Mutating a nanobody against a fungal AA9 polysaccharide monooxygenase

The target was an AA9 family lytic polysaccharide monooxygenase from leotiomyceta: MKTFAAATLLLATLAEVAQGHYIFQYLTANGAKGAKYQNVRTNSNYNSPVTSLSSNDLRCNVGASSGGGNTTTVSVAAGSSVSFTADTAVYHQGPVSFYMTKVSDAVAADGSTDWFKIKEIGPSFSGGQAKWDMSLTYSVQLPSCISAGDYLLRIEQLGIHNPGSPPQFYVACAQVKVTGGGSGSPKPTVKIPGHVKSSDPGYTANIYNNFNSYIVPGPKVATC

The starting nanobody, numbered sequentially along its chain, was: QVQLVETGGGLVQAGGSLRLSCAASGNISGILEMGWFRQAPGKQRELVAAIYSDGSTEYADSVKGRFTISRDNTKGSVYLQMNSLKPEDTAVYYCAAAVLVTETRAEDYWGRGTQVTVSS

A model of the two together, with the target as the first chain:
């Protein structure tokens, strides 16, 4: 066997792999930053985005339809704040959204239940220029009205920096058990996939041309 | 803070080649991504090519196989080799970078652009 065939394959694979993005790996809850993937599900695509609008991988990332053996559920109070931290600051322009879904078991849940959005972060506009929140860590306050029990908590950062290519979904799910709370039923709810459509103006936006307003794709932030 | 300066634009005949260079100055150690964008008259700005800190690349479909992005990490420079140029490649080409401005935040920086004109 000739060594050139192996070298050629290595060169081709390096040239075709789109890596060097980012990935959410940490949850800070109750004032403590967890270990890498302690409360955030692992995935099999490393820092590569999900780009299909119809894939179940939009729920919790590739290969994360359950918590696996080492990802645990952290107890958090309704109304408290938690944070997701990535491996590096987000550096592709685009919105950030947070979702929750109530489940029977946070470790086993596949994300097929109804989701509600609890926060969205779009760009700010000043002096005719858009500024995106491109941070290492993103925080969200859990609604005080939600019922106690197991939830998946999902962060989504949608990279829309490359017009003409599919937008890039950077997603991760944390496993949480909500304590306290109320009897609220947050609305609206959606299924994932299906929460973002190819026709949504915020999904199809070209951020480099006459960009002076933005509608974050997905449902409205839920209320009780 | 980072400043980006593009060079290498000009007039070229269809089928020809050009090489664009972008020099970064300032705090170049924080650069996460560099890329080339273009805007033709009456058209929307579009990505041409991007290169990430790990050396991986992305290309617009319209330039795949003809254009090659590369960079020199030590100088904070990025290059675009443009071969088999077509009249539809005529545009102002912009260098852009995503840069860590603190340990926890990134920001975008842009050059002023360089004109590429491909004549038939």
């Amino acid at each position: 066997m000739k060594t050139f065939a192996a070298a050629t394959l290595l060169l081709a694979t390096l040239a075709e792999v789109a890596q060097g993005h980012y990935i959410f790996q940490y949850l800070t809850a109750n004032g403590a930053k967890g270990a890498k993937y302690q409360n955030v599900r692992t995935n099999s695509n490393y820092n590569s985005p999900v780009t299909s609008l119809s894939s179940n991988d939009l729920r919790c990332n590739v290969g994360a339809s359950s918590g696996g053996g080492n990802t645990t559920t952290v107890s958090v109070a309704a109304g408290s704040s938690v944070s997701f931290t990535a491996d590096t600051a987000v550096y592709h322009q685009g919105p950030v959204s947070f979702y929750m879904t109530k489940v029977s078991d946070a470790v086993a849940a596949d994300g097929s239940t109804d989701w509600f959005k609890i926060k969205e972060i779009g760009p700010s506009f000043s002096g005719g220029q858009a500024k995106w929140d491109m941070s290492l860590t993103y925080s969200v306050q859990l609604p005080s009205c939600i019922s106690a029990g197991d939830y998946l908590l999902r962060i989504e950062q949608l990279g829309i920096h490359n017009p003409g290519s599919p937008p890039q979904f950077y997603v991760a799910c944390a496993q949480v058990k909500v304590t306290g709370g109320g009897s609220g039923s947050p609305k609206p709810t959606v299924k994932i996939p299906g929460h973002v459509k190819s026709s949504d103006p915020g999904y199809t936006a070209n951020i480099y041309n006459n960009f002076n307003s933005y509608i974050v794709p997905g449902p409205k932030v839920a209320t009780c | 803070q980072v400043q980006l300066v593009e060079t290498g634009g000009g007039l070229v005949q269809a089928g020809g080649s050009l090489r664009l260079s972008c020099a970064a100055s300032g705090n170049i150690s924080g650069i996460l991504e560099m890329g080339w964008f273009r805007q033709a008259p009456g058209k929307q700005r579009e990505l041409v090519a991007a290169i990430y800190s790990d050396g991986s690349t992305e290309y617009a479909d319209s330039v795949k196989g003809r254009f090659t992005i590369s960079r020199d990490n030590t100088k904070g420079s990025v290059y675009l080799q443009m071969n088999s140029l077509k009249p539809e490649d005529t545009a102002v080409y912009y260098c852009a970078a995503a840069v860590l401005v603190t340990e926890t935040r990134a920001e975008d920086y842009w050059g002023r652009g360089t004109q590429v004109t491909v004549s038939s």

The structures and the direction of each change in binding all came from computation, and none was checked by experiment.

The first mutant changed arginine 105 to asparagine in the nanobody's CDR3, and was predicted to impair binding severely. Arg105 had formed a salt bridge with the target's Asp133, while also lying near the like charge of its Lys131. Asparagine is shorter and neutral, so it could offer no salt bridge. The mutant had no reliable modelled pose, however, leaving it unclear whether that was the loss that mattered. The starting design remained the incumbent, the best so far.

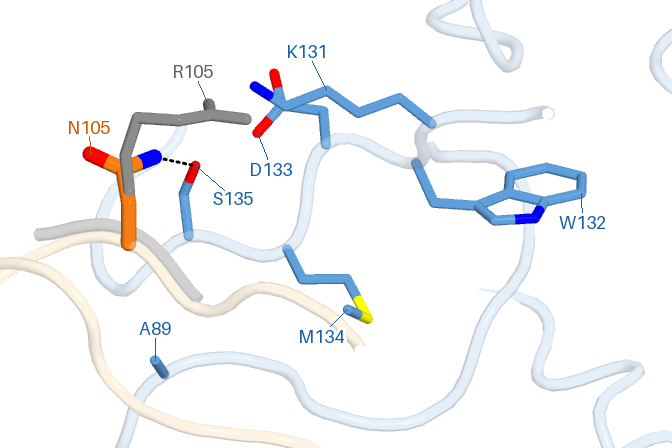
Arginine 105 to asparagine near the target's Lys131 and Asp133, with the old side chain gray, the new one orange and target residues blue. Dashes in these pictures mark polar contacts in a single prediction; only those that persist from model to model count as bonds in the text.

Changing glutamate 107 to phenylalanine together with aspartate 108 to serine, both in CDR3, was predicted to be very damaging. Glu107 had made a salt bridge to the target's Lys131, and Asp108 a hydrogen bond to its Gln93. The pair removed two neighbouring negative charges and left no convincing pose, so the harm could not be assigned to either mutation.

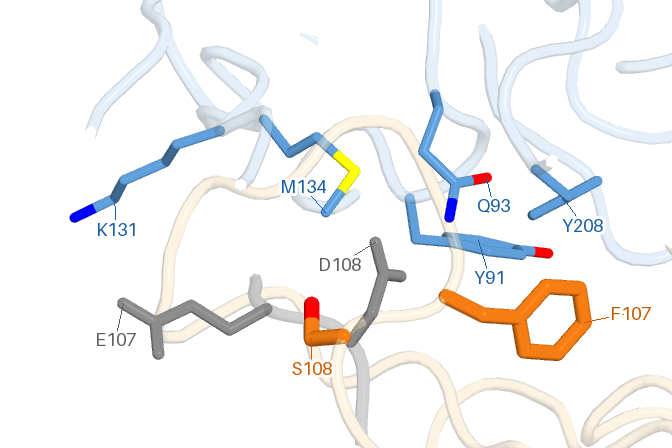
Glutamate 107 to phenylalanine and aspartate 108 to serine, overlaid on the earlier pose near the target's Gln93, Lys131 and Met134.

Threonine 104 to valine, also in CDR3, was predicted to impair binding. Thr104 had rested against the target's Leu136 and shared a backbone hydrogen bond with it. Valine has nearly the same shape, with a methyl in place of the hydroxyl, and might have seemed a natural partner for leucine. Yet the mutant's placement was uncertain, and the old contacts did not explain why.

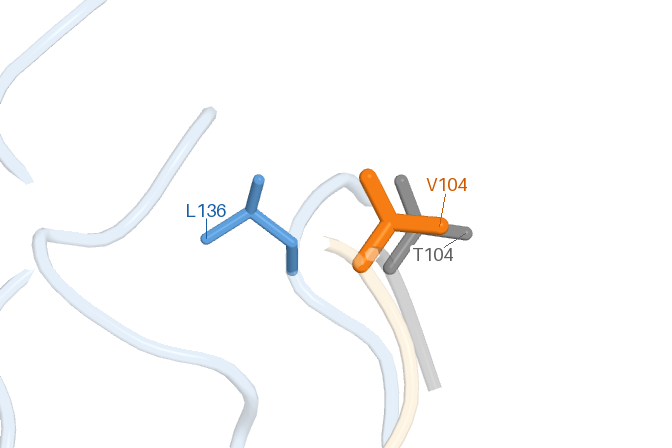
Threonine 104 to valine beside the target's Leu136.

Shortening leucine 100 to valine in CDR3 was predicted to be damaging. Leu100 had only grazed the target's Thr88 and Ala89, but the mutant could not be positioned reliably. Valine branches closer to the backbone, so it may have disturbed the shape of the loop.

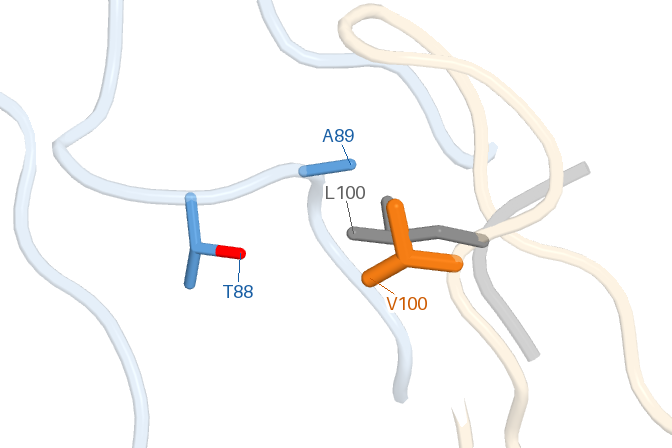
Leucine 100 to valine near the target's Thr88 and Ala89.

In CDR2, threonine 57 to glutamine with glutamate 58 to proline was predicted to impair binding. Thr57 had no consistent contact with the target, whereas Glu58 had hydrogen-bonded to the target's Asn162. Proline cannot make that side-chain bond and also constrains the backbone. It was the likelier cause, though the two mutations were not separated and no dependable pose emerged.

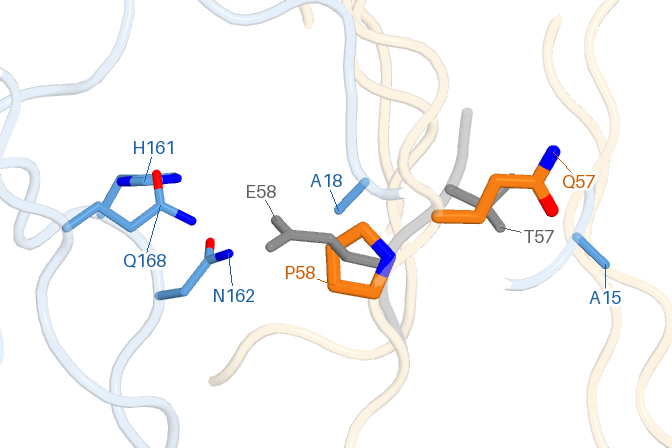
Threonine 57 to glutamine and glutamate 58 to proline, overlaid on the earlier pose near the target's His161 and Asn162.

Leucine 32 to methionine in CDR1, combined with aspartate 108 to glutamate in CDR3, was predicted to improve binding. Both kept their roles: Met32 lay against the target's Tyr91 as leucine had, and Glu108 still hydrogen-bonded to the target's Gln93. Elsewhere, the nanobody's Leu100 settled against the target's Ala89, and its framework Gln39 lost a hydrogen bond to the target's Asn209. The longer, more flexible side chains may have allowed a better fit, but neither could be credited alone. This mutant became the incumbent.

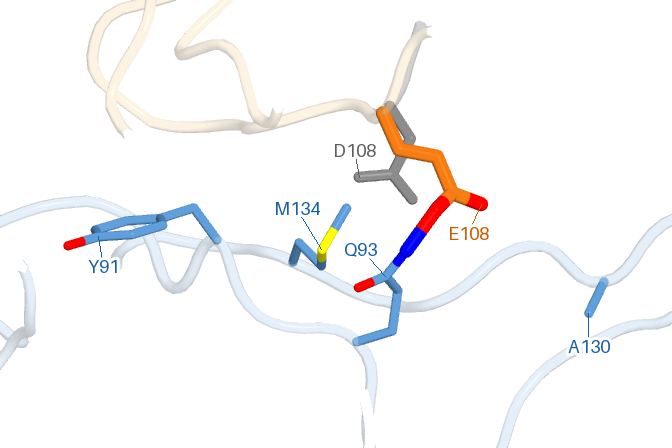
Aspartate 108 to glutamate among the target's Tyr91, Gln93 and Met134.

Tyrosine 52 to leucine in CDR2, paired with arginine 105 to isoleucine in CDR3, was predicted to be highly damaging. Tyr52 had leaned on the target's His21 and His92, while Arg105 now only brushed its Ala89 and Met134. The mutant had no trustworthy pose. Losing the arginine had already been costly on its own, which cast suspicion on that mutation, even though the incumbent no longer showed the salt bridge.

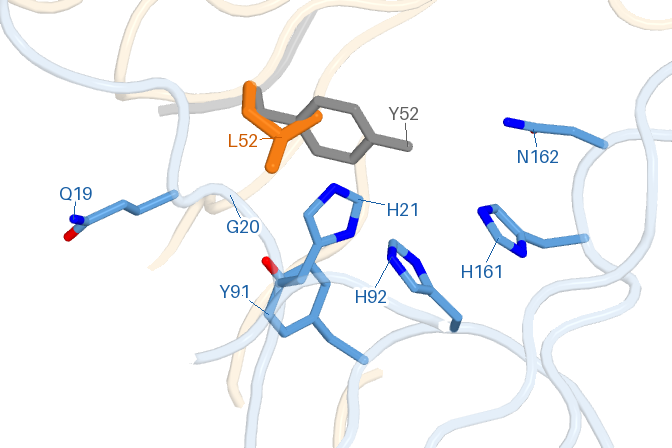
Tyrosine 52 to leucine, overlaid on the earlier pose near the target's His21, Tyr91 and His92.

Tyrosine 52 to serine, made alone, was predicted to be advantageous. The ring's packing against the target's His21 and His92 disappeared, and the small serine made only glancing contact with its Gly20 and His21. No new interaction accounted for the gain, though a small polar residue may have relieved crowding beside the histidines. The tyrosine was evidently dispensable, and Ser52 joined Met32 and Glu108 in the incumbent.

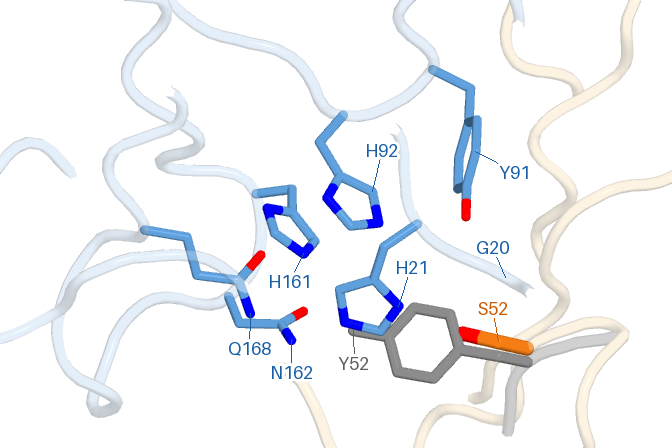
Tyrosine 52 to serine near the target's Gly20, His21 and His92.

Replacing glutamate 33 with tyrosine in CDR1 was predicted to impair binding. Glu33 had packed against the target's Tyr91 and hydrogen-bonded to its His92. Tyrosine touched both of those and reached the target's His161, and the nanobody's Glu108 gained packing against Gln93 on the target. The hydrogen bond to His92 was gone, however, suggesting that a well-placed carboxylate was worth more here than broader contact.

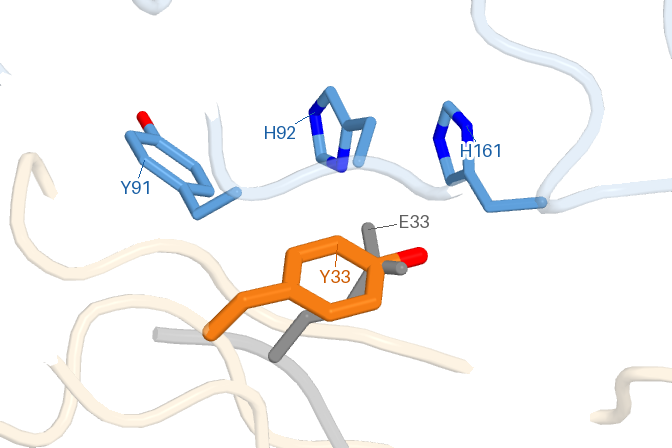
Glutamate 33 to tyrosine among the target's Tyr91, His92 and His161.

A large loss of binding was predicted for glutamate 103 to isoleucine with alanine 106 to threonine, both in CDR3. Residue 103 stayed at the fringe, near the target's Leu136. Thr106 kept alanine's packing on the target's Tyr91 and its backbone hydrogen bond with Met134, while adding packing on Met134 and a hydrogen bond to the backbone of Val90. The nanobody's Met32 and Glu58 also gained contacts, with the target's Thr88 and His161 respectively, but its Ala98 came away from Tyr91. These mostly added contacts did not explain the result. One possibility was that threonine wedged the loop out of position, though it was never tested alone.

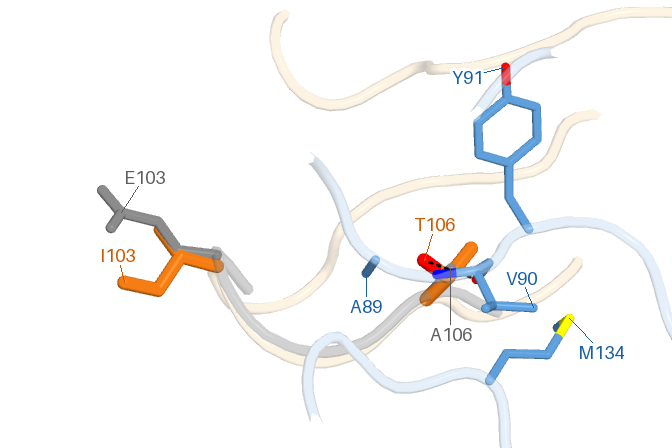
Alanine 106 to threonine and glutamate 103 to isoleucine, with the target's Ala89, Val90, Tyr91 and Met134.

Methionine 32 to isoleucine in CDR1 was predicted to be damaging. Both residues packed against the target's Tyr91, so the contacts gave no clear reason. Isoleucine is stiffer and branches next to the backbone, and it may have followed the face of the ring less well.

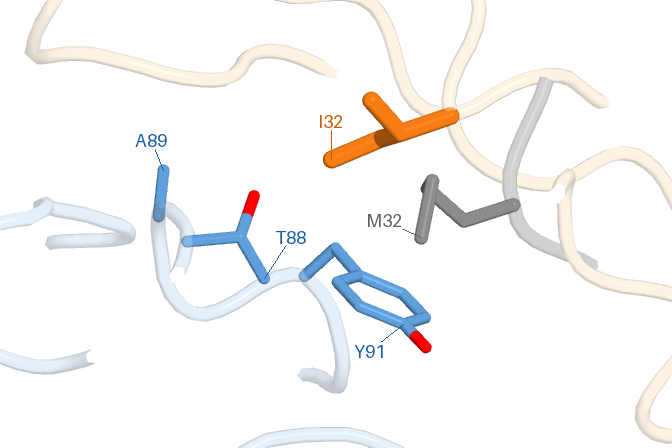
Methionine 32 to isoleucine near the target's Thr88, Ala89 and Tyr91.

Aspartate 54 to tryptophan in CDR2, together with arginine 105 to tryptophan in CDR3, was predicted to impair binding greatly. Asp54 had sat against the target's Ala18 and Gln19 and hydrogen-bonded to the backbone of its Gly20. Arg105 had only skimmed the target's Ala89, Met134 and Ser135. With two bulky rings in their place, no credible pose was found. Either could have been responsible, but this was another steep decline in a mutant lacking Arg105.

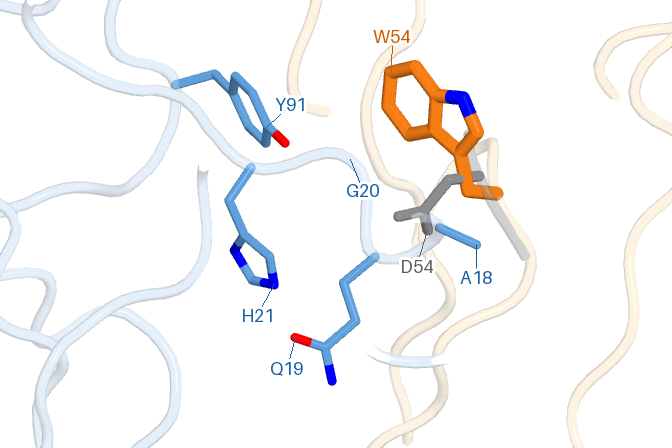
Aspartate 54 to tryptophan near the target's Ala18, Gln19 and Gly20.

Threonine 104 to alanine with glutamate 108 to isoleucine, both in CDR3, was predicted to improve binding. Ala104 gave up threonine's packing on the target's Leu136 but kept the backbone hydrogen bond, which needs no particular side chain. Glu108 had by then been making only faint contact with the target's Gln93 and Met134, whereas Ile108 packed against both. A hydrophobic side chain plausibly suited the methionine and the nonpolar stretch of the glutamine, although the gain belonged to the pair. Both mutations were carried into the new incumbent.

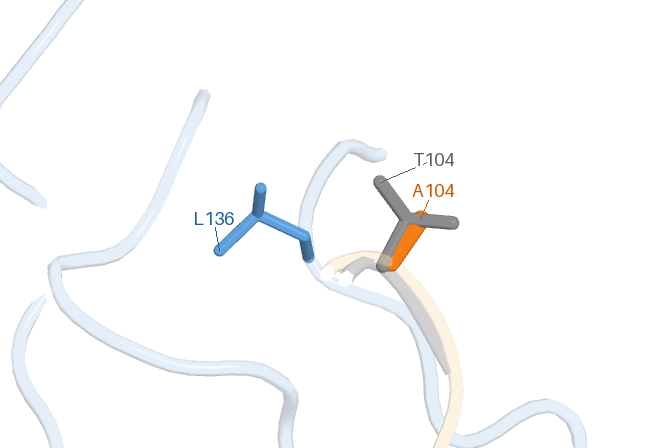
Threonine 104 to alanine beside the target's Leu136.

Serine 56 to aspartate in CDR2, with glutamate 103 to leucine in CDR3, was predicted to be tolerated, leaving binding about the same. Asp56 met the target's Gln19, where serine had lacked any lasting contact. Leu103, like the glutamate, scarcely reached the target's Ala89 and Leu136. Both positions appeared peripheral, and the incumbent was retained. This result also pointed toward Thr106 as the trouble in the earlier mutant that made residue 103 hydrophobic.

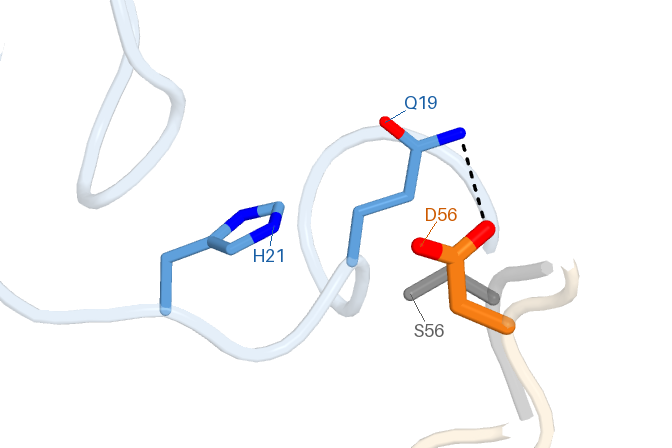
Serine 56 to aspartate near the target's Gln19 and His21.

The best design overall carried Met32, Ser52, Ala104 and Ile108. It was predicted to bind far better than the start, with moderate confidence in the modelled interface.

Its sequence was: QVQLVETGGGLVQAGGSLRLSCAASGNISGIMEMGWFRQAPGKQRELVAAISSDGSTEYADSVKGRFTISRDNTKGSVYLQMNSLKPEDTAVYYCAAAVLVTEARAEIYWGRGTQVTVSS

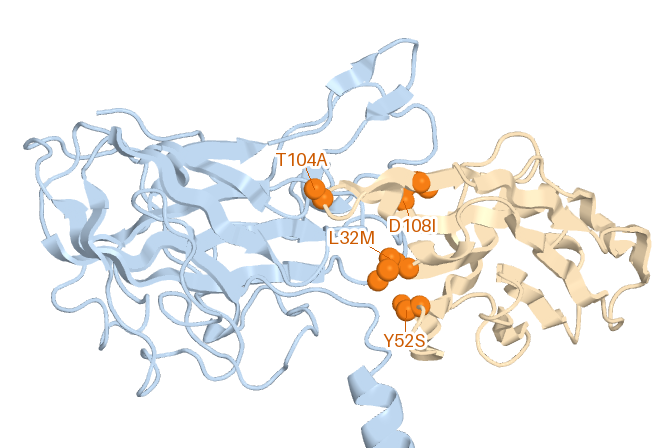
The final complex, with the target pale blue, the nanobody pale orange and the side chains that differ from the start as orange spheres.

The predictions favored a binder that surrounded the target's Tyr91 with a flexible methionine at 32 and small alanines at 98 and 106, while Glu33 hydrogen-bonded to the target's His92. In CDR3, they favored backbone hydrogen bonds from Ala104 and Ala106 to the target's Leu136 and Met134, with hydrophobic Ile108 against its Gln93 and Met134. In CDR2, they favored a small residue at 52 and keeping Glu58 for the target's Asn162. The framework supplied the rest, though it was never varied: Phe37, Arg45 and Trp110 packed on the target's Tyr208, Gln44 and the Arg45 backbone hydrogen-bonded to its Asn206, and Leu47 met its Asn162.

The predictions argued against replacing the nanobody's Arg105, despite its sparse contacts, and against tyrosine at 33, isoleucine at 32 or valine at 100 or 104. Threonine at 106, proline at 58, phenylalanine at 107 and tryptophan at 54 were also suspect, though each was seen only alongside another mutation.